Mutations in a minibinder directed at the bacterial UPF0235 protein SMC1_03020

Target, SMC1_03020: MRISVRVIPGSSRSDVEPGDPWRVHVHARPAEGKANEELLQILSRHFGVARSAVRILRGHASRSKTVEIGLEDTAMAEDTR

Starting binder, 90 residues: SNKEKKLWKRFERLAKKFEKSGGKISKKLEKEILDFVKELLEAFKDSEYAEQIKEDYEDYKKEPEDLKLFLKFGKEDLKQYLEEYRKLNQ

Co-folded model of the target and the binder:
Amino acid sequence: MRISVRVIPGSSRSDVEPGDPWRVHVHARPAEGKANEELLQILSRHFGVARSAVRILRGHASRSKTVEIGLEDTAMAEDTR
Amino acid sequence: SNKEKKLWKRFERLAKKFEKSGGKISKKLEKEILDFVKELLEAFKDSEYAEQIKEDYEDYKKEPEDLKLFLKFGKEDLKQYLEEYRKLNQ
Repeated sequence: MRISVRVIPGSSRSDVEPGDPWRVHVHARPAEGKANEELLQILSRHFGVARSAVRILRGHASRSKTVEIGLEDTAMAEDTR
Repeated sequence: SNKEKKLWKRFERLAKKFEKSGGKISKKLEKEILDFVKELLEAFKDSEYAEQIKEDYEDYKKEPEDLKLFLKFGKEDLKQYLEEYRKLNQ
């Protein structure tokens, strides 16, 4: 699954707004270089997948990104125990 | 190619200046980075990345702190621009 994302940095909240593009609010500011990792953590939690299943395909240095989410089995992304 | 080597060297020099400054972007460095992004826009204006680079340039002008993101992660984007360019010219 691939989505277009617009990152809203420096937000007082972490939030995911589905759409085209998805609007994702992150706390990190670009200056700290953590906004991309925060984005991927937020999306992995939102979709219930391992962090390793979420990656940036395009726009690594952009607020507008293409993100891939491995949803082959979202139930398997939960702990099977 | 000479174009690829020139672009990589210029990116690396800017990233090194950023590291040496302790992660700060002076007004001088800000202008140097913006000039480089503008060069990328012209160099790749016929590629599928042209609209992304243009949007990034406008975002960076509005919020210069975003230039730290470019210096930290722009290497991956530049690699993609060059790979697409090579495929189109083979």

The site centers on two target loops, one carrying Gly59, His60, Ala61, Ser62 and Arg63, the other Gly33. Around them lie the target's Pro30, Ala31 and Asn36 in helices and Arg6, Leu57, Arg58 and Ser64 in strands. The binder meets this surface mainly with its third and fourth helices. All structures and binding outcomes here come from computation, not measurement. Each variant is built on and compared with the current lead, initially the starting binder; mutations always refer to the binder.

The first variant combines Gln52Leu in helix 3 with Leu69Phe and Phe70Glu in helix 4. Leu69 rests against target Pro30 and Ala61, Gln52 grazes target Arg58, Gly59 and Ser62, and Phe70 grazes Ala61. The combination is likely a major setback for binding. No reliable bound arrangement emerges, so the contacts cannot say which mutation is responsible.

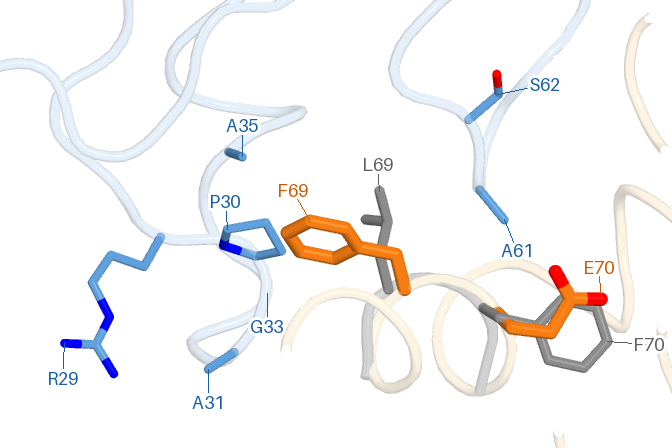
Leu69Phe and Phe70Glu, overlaid on the earlier pose near target Pro30 and Ala61, with old side chains gray, new ones orange and target residues blue. Each close-up shows one of several predicted models, with close polar atoms joined by dashes; the text follows the consensus of the predictions, so the two can differ.

Lys68Ile and Leu69Gln replace helix 4 residues that contact target Ala31 and target Pro30 and Ala61, respectively. The resulting complex is likely tighter than with the current lead. Ile68 keeps the Ala31 contact, while Gln69 stays against Ala61 and hydrogen-bonds to target Asn36 and the His60 backbone. Isoleucine plausibly suits the nonpolar alanine, and an amide can reach polar groups that leucine cannot satisfy. Both mutations are carried forward.

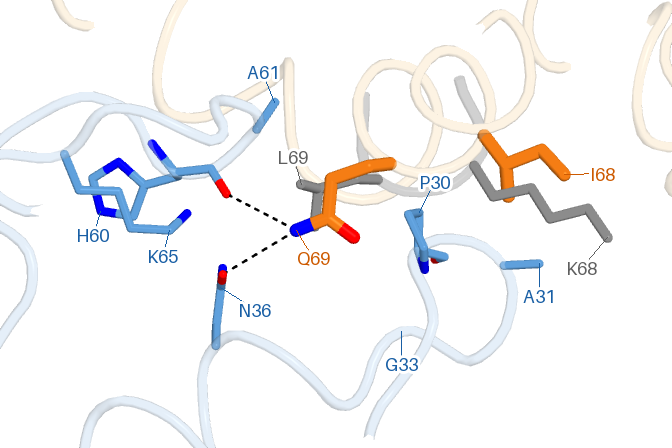
Lys68Ile and Leu69Gln near target Ala31, Asn36, His60 and Ala61.

Tyr60Ile changes a helix 3 residue hydrogen-bonded to the backbone of target Ala61, and Gln69Tyr changes the glutamine just introduced. Taken together, they appear to disfavor binding in the prediction. Ile60 makes no lasting contact, Tyr69 lies against target Pro30, Ala35 and Ala61 without hydrogen bonds, and binder Glu55 loses its salt bridge to target Arg6. The added packing apparently fails to repay the lost polar contacts.

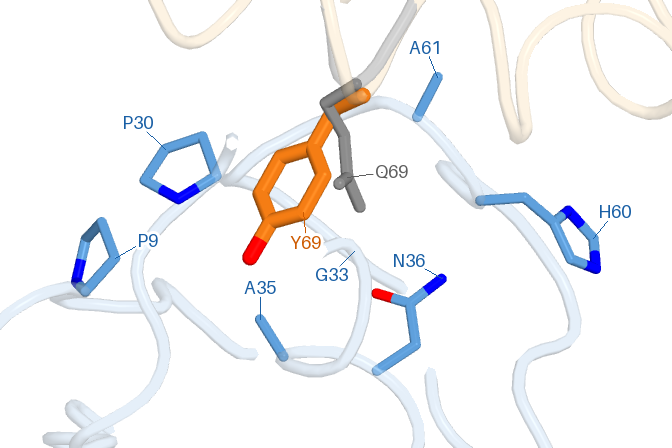
Gln69Tyr near target Pro30, Ala35, Asn36 and Ala61.

Phe73Gly and Gln80Asp both fall in helix 4, where Phe73 covers target Gly33, His60 and Ala61 and Gln80 hydrogen-bonds to the backbone of target Leu57. The pair is likely a setback. Both replacements make only marginal contact, and binder Gln69 loses its bond to target Asn36. The shorter residues probably cannot span the gap, and glycine may also loosen the helix.

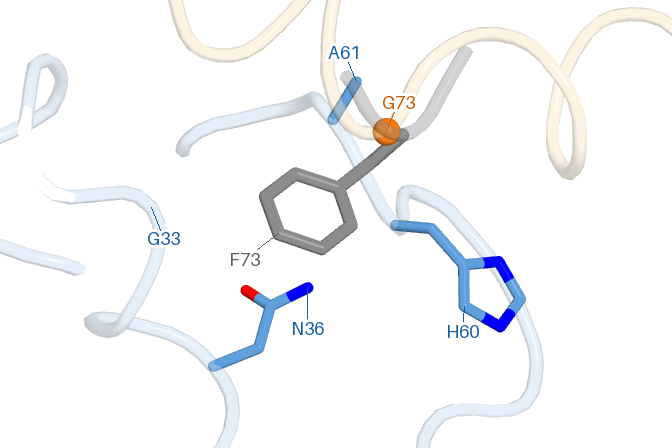
Phe73Gly near target Gly33, His60 and Ala61.

The next variant carries Glu48Met, Ile68Arg and Phe73Tyr. Glu48, in a binder loop, forms a salt bridge with target Arg58; Ile68 contacts target Ala31, and Phe73 sits as before. The complex is likely looser than with the current lead. Arg68 retains Ala31 and Tyr73 adds a hydrogen bond to the target Gly33 backbone, but Met48 only brushes Arg58. Losing that charge pair while adding a positive charge against an arginine-rich site is a plausible cause.

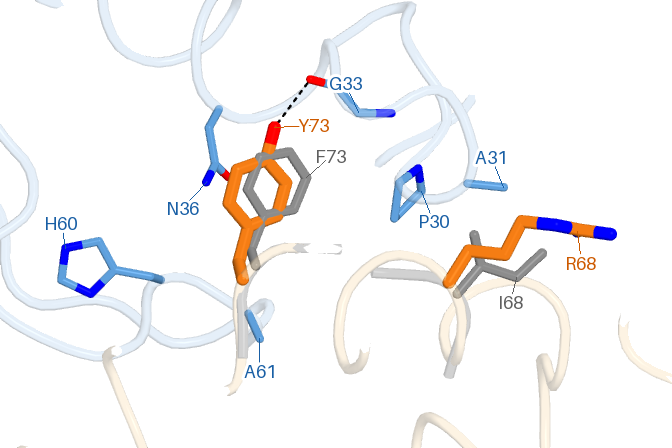
Phe73Tyr and Ile68Arg near target Ala31, Gly33, His60 and Ala61.

Asp56Thr, in helix 3, and Gln80Trp replace hydrogen-bond partners of target Ser62 and the Leu57 backbone, respectively. Jointly, they appear to disfavor predicted binding strongly. Thr56 preserves the Ser62 bond, whereas Trp80 trades its backbone bond for packing against target Arg58, and binder Gln69 loses target Asn36. A bulky ring and one less negative charge may both contribute, although contacts gained elsewhere make the size of the drop hard to explain.

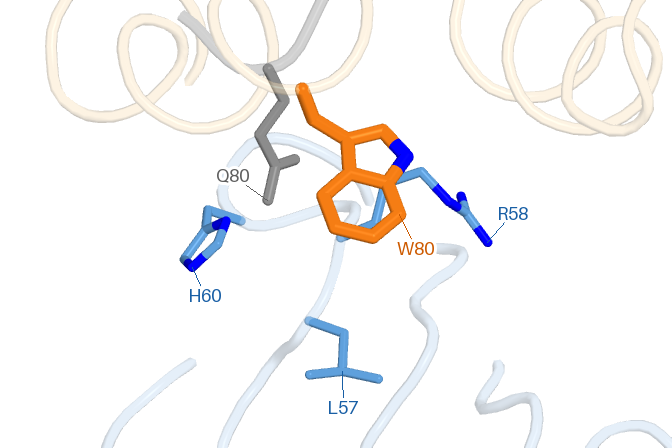
Gln80Trp near target Leu57, Arg58 and His60.

Phe73Val is paired with Asp77His. Asp77, a turn beyond Phe73 in helix 4, hydrogen-bonds to the side chain of target His60 and the backbone of His60 and Ala61. This variant is likely a large setback. Val73 reaches only Ala61, and His77 keeps the backbone bonds but loses the bond to the His60 side chain. A compact carboxylate probably fits this loop better than an imidazole, though the valine may share the cost.

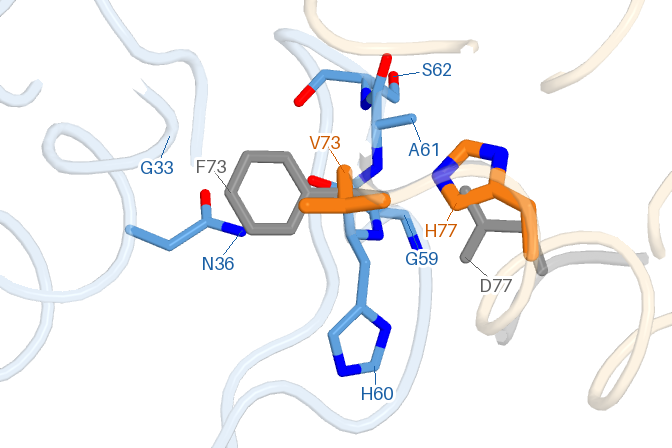
Asp77His and Phe73Val near target Gly59, His60 and Ala61.

Phe73Glu and Glu76Lys alter neighboring turns of helix 4, both of which touch target His60. The complex bearing them is likely tighter than with the current lead. Glu73 still lies against target His60 and Ala61, and Lys76 against His60. Elsewhere, binder Gln52 gains hydrogen bonds to target Ser62 and the Ser64 backbone, and binder Phe70 settles onto target Ala61. An aromatic ring is evidently dispensable at position 73, and the gain may come from better seating of the whole interface. Both mutations are retained.

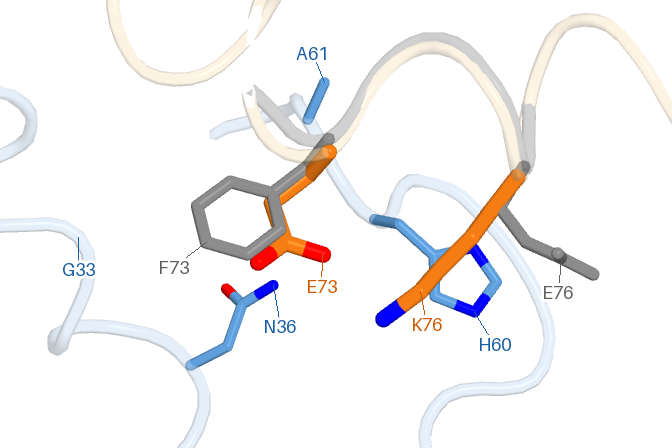
Phe73Glu and Glu76Lys near target Asn36, His60 and Ala61.

Ala15Val lies in helix 1, with no steady target contact, and Glu63Asp shortens a binder loop residue that only skims target Arg63. Taken together, they appear binding-neutral in the model. Val15 remains off the interface, while Asp63 forms a salt bridge with Arg63. That bridge may be worth little, or the valine may offset it. Neither mutation is kept at this stage.

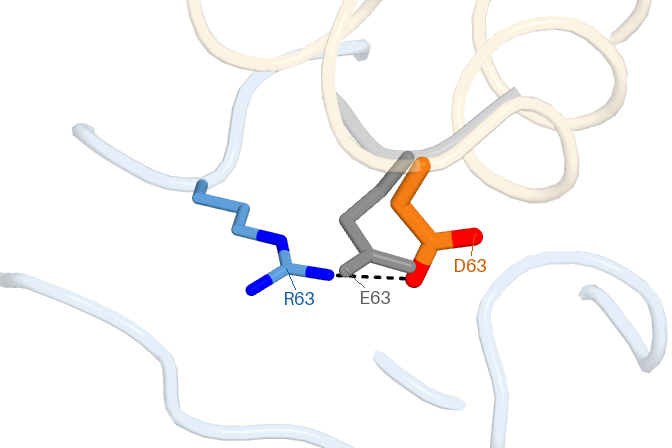
Glu63Asp beside target Arg63.

Pro64Glu and Leu78Val change helix 4 residues that make no persistent target contact. The pair is likely a setback. Neither new residue engages the target, yet binder Glu55 loses its bridge to target Arg6, and Glu73 leaves target His60 and replaces Gln69 as the partner of target Asn36. The effect is presumably indirect, through the shape or placement of helix 4.

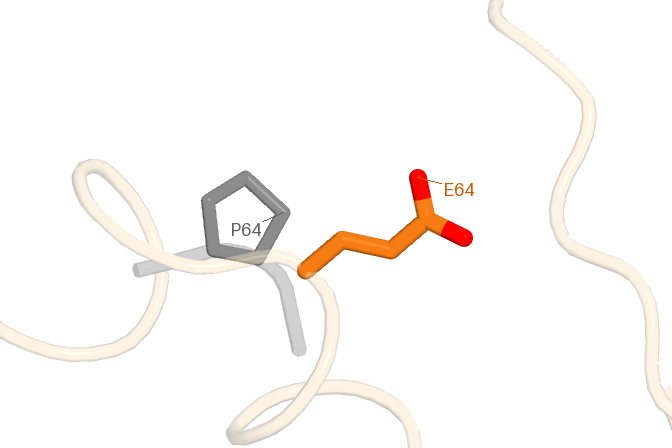
Pro64Glu, with no target residue close enough to be drawn.

Asp59Met replaces a helix 3 residue salt-bridged to target Arg6, and Phe70Tyr adds a hydroxyl to the ring against target Ala61. The complex is likely looser than with the current lead. Tyr70 keeps its contact, but Met59 lies against target Arg63 instead, and binder Lys72 loses a hydrogen bond to the target Ala31 backbone. An uncharged methionine cannot compensate Arg6, which may account for part of the decline.

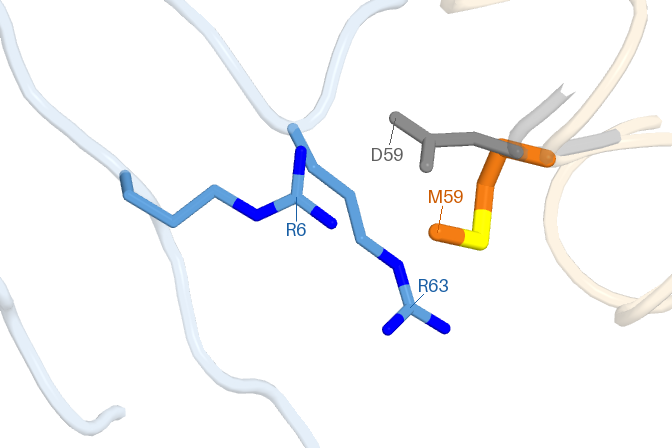
Asp59Met with target Arg6 and Arg63.

Gln69Lys and Gly74Pro come next. Gln69 bonds to target Asn36 and contacts Ala61, which binder Gly74 only just reaches. Together they appear to disfavor predicted binding severely, and no dependable complex is obtained. Proline could kink helix 4 and lysine could be repelled by the basic site, but neither idea is tested separately.

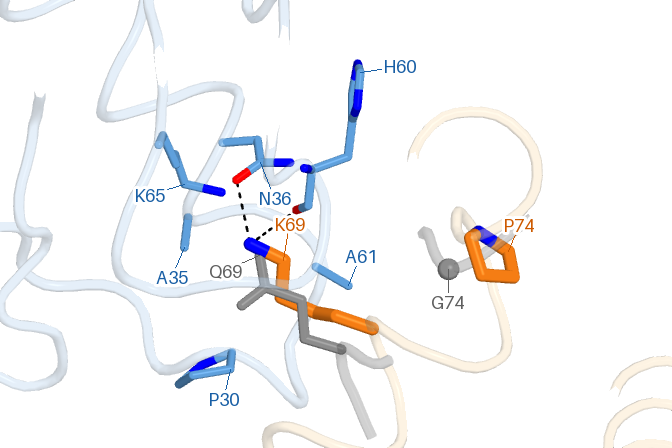
Gln69Lys and Gly74Pro near target Asn36, His60 and Ala61.

Glu30Arg and Phe44Leu, at helix 2 positions without steady target contact, accompany a return of Glu63Asp beside target Arg63. The set is likely an improvement. Asp63 again bridges to Arg63, binder Glu65 gains a bond to the target Ala31 backbone, and binder Asp66 and Gln69 pack against target Pro30. Gln69 gives up target Asn36, and Glu73 its packing on target His60 and Ala61. Because Glu63Asp brought no predicted gain alongside Ala15Val, the helix 2 mutations may contribute indirectly. All three are carried forward.

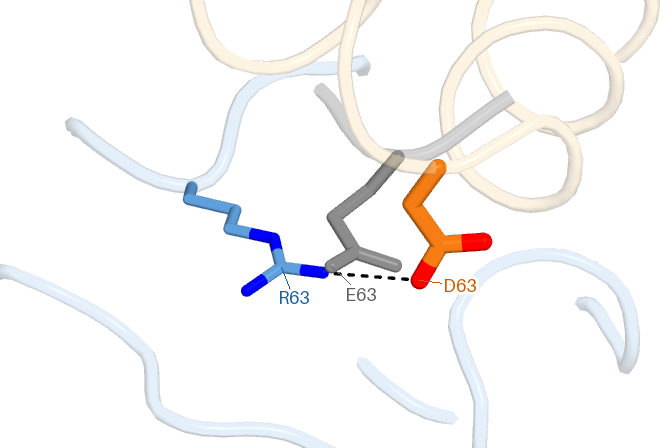
Glu63Asp and its neighbor, target Arg63.

Phe70Tyr is now combined with Asp77Asn. Phe70 contacts target Ala61, and Asp77 bonds to the backbone of target Gly59, His60 and Ala61 and to the His60 side chain. The complex is likely much looser than with the current lead, and no credible binding mode is found. Asparagine preserves size but removes charge and turns an acceptor into a donor, which could disrupt this network. Tyr70 also appeared in an earlier unfavorable variant, so it may contribute.

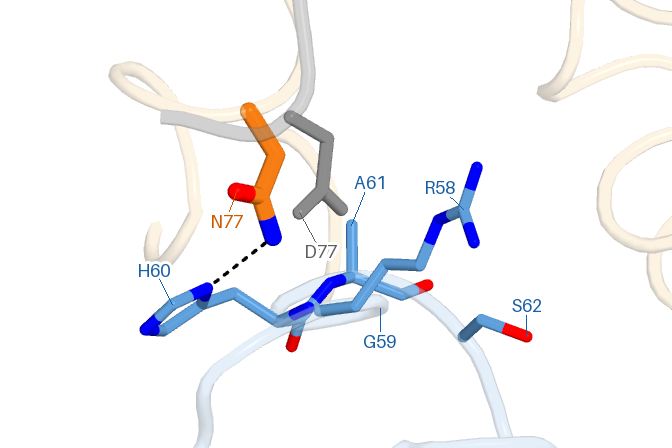
Asp77Asn near target Gly59, His60 and Ala61.

Ile68Val trims the residue against target Ala31, while Asp77His again replaces the aspartate engaging the target's Gly59–Ala61 loop. Taken together, they appear to disfavor binding sharply in the prediction, again leaving no reliable pose. The valine is a conservative change, and every variant lacking Asp77 fares far worse, so the histidine is the likelier cause.

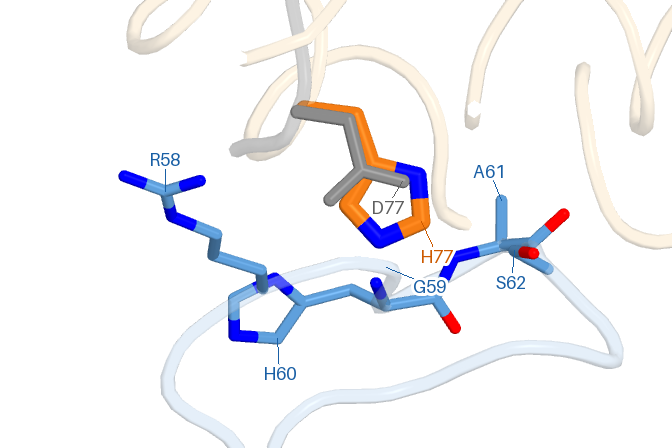
Asp77His, overlaid on the earlier pose near target Gly59, His60 and Ala61.

Gln52Gly, Gln69Gly and Leu71Val shorten three side chains. Gln52 bonds to target Ser62 and the Ser64 backbone, Gln69 rests on target Pro30 and Ala61, and Leu71, in helix 4, has no steady contact. The variant is likely a setback. Gly52 disengages, Gly69 scarcely reaches its neighbors, and Val71 stays off the interface. Binder Glu65 and Glu73 also lose their bonds to target Ala31 and Asn36. Lost contacts and more flexible helices probably both matter.

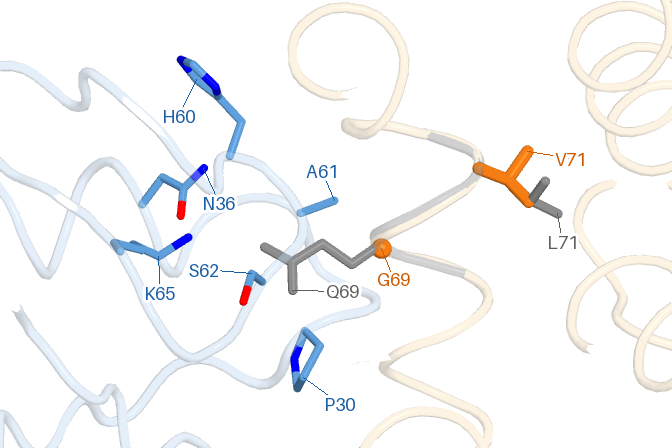
Gln69Gly and Leu71Val near target Pro30, Asn36 and Ala61.

The best design overall carries Glu30Arg, Phe44Leu, Glu63Asp, Lys68Ile, Leu69Gln, Phe73Glu and Glu76Lys. It is predicted to bind far better than the starting binder, with a confidently modelled interface.

Final binder: SNKEKKLWKRFERLAKKFEKSGGKISKKLRKEILDFVKELLEALKDSEYAEQIKEDYEDYKKDPEDLIQFLKEGKKDLKQYLEEYRKLNQ

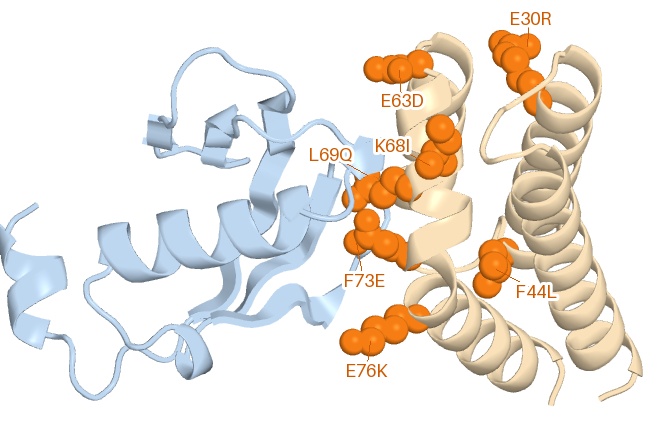
The final complex, with the target pale blue, the binder pale orange and side chains that differ from the start as orange spheres.

The predictions favor a largely polar, acidic binding face, although no mutation was tested alone. Binder Asp77 has the strongest support, its carboxylate engaging the target's Gly59–Ala61 loop. Further acids meet the target's arginines: Glu48 with Arg58, Asp59 with Arg6, Asp63 and Asp66 with Arg63, and Glu65 with Arg29. Hydrogen-bonding side chains are favored at binder Gln52, Glu55 and Asp56 for target Ser62 and Ser64, at Glu73 for target Asn36, and at Tyr60, Lys72 and Gln80 for the target backbone. Binder Ile68, Gln69 and Phe70 supply modest packing over target Pro30, Ala31 and Ala61, while Tyr49 lies against target Arg58 and Lys76 against target His60.

The predictions argue against replacing Asp77, exchanging the salt-bridging acids for methionine, placing aromatic rings at positions 69 or 80, and introducing glycine or proline within the contacting helices. Positions away from the target also warrant care, since mutations there can accompany shifts in predicted binding in either direction.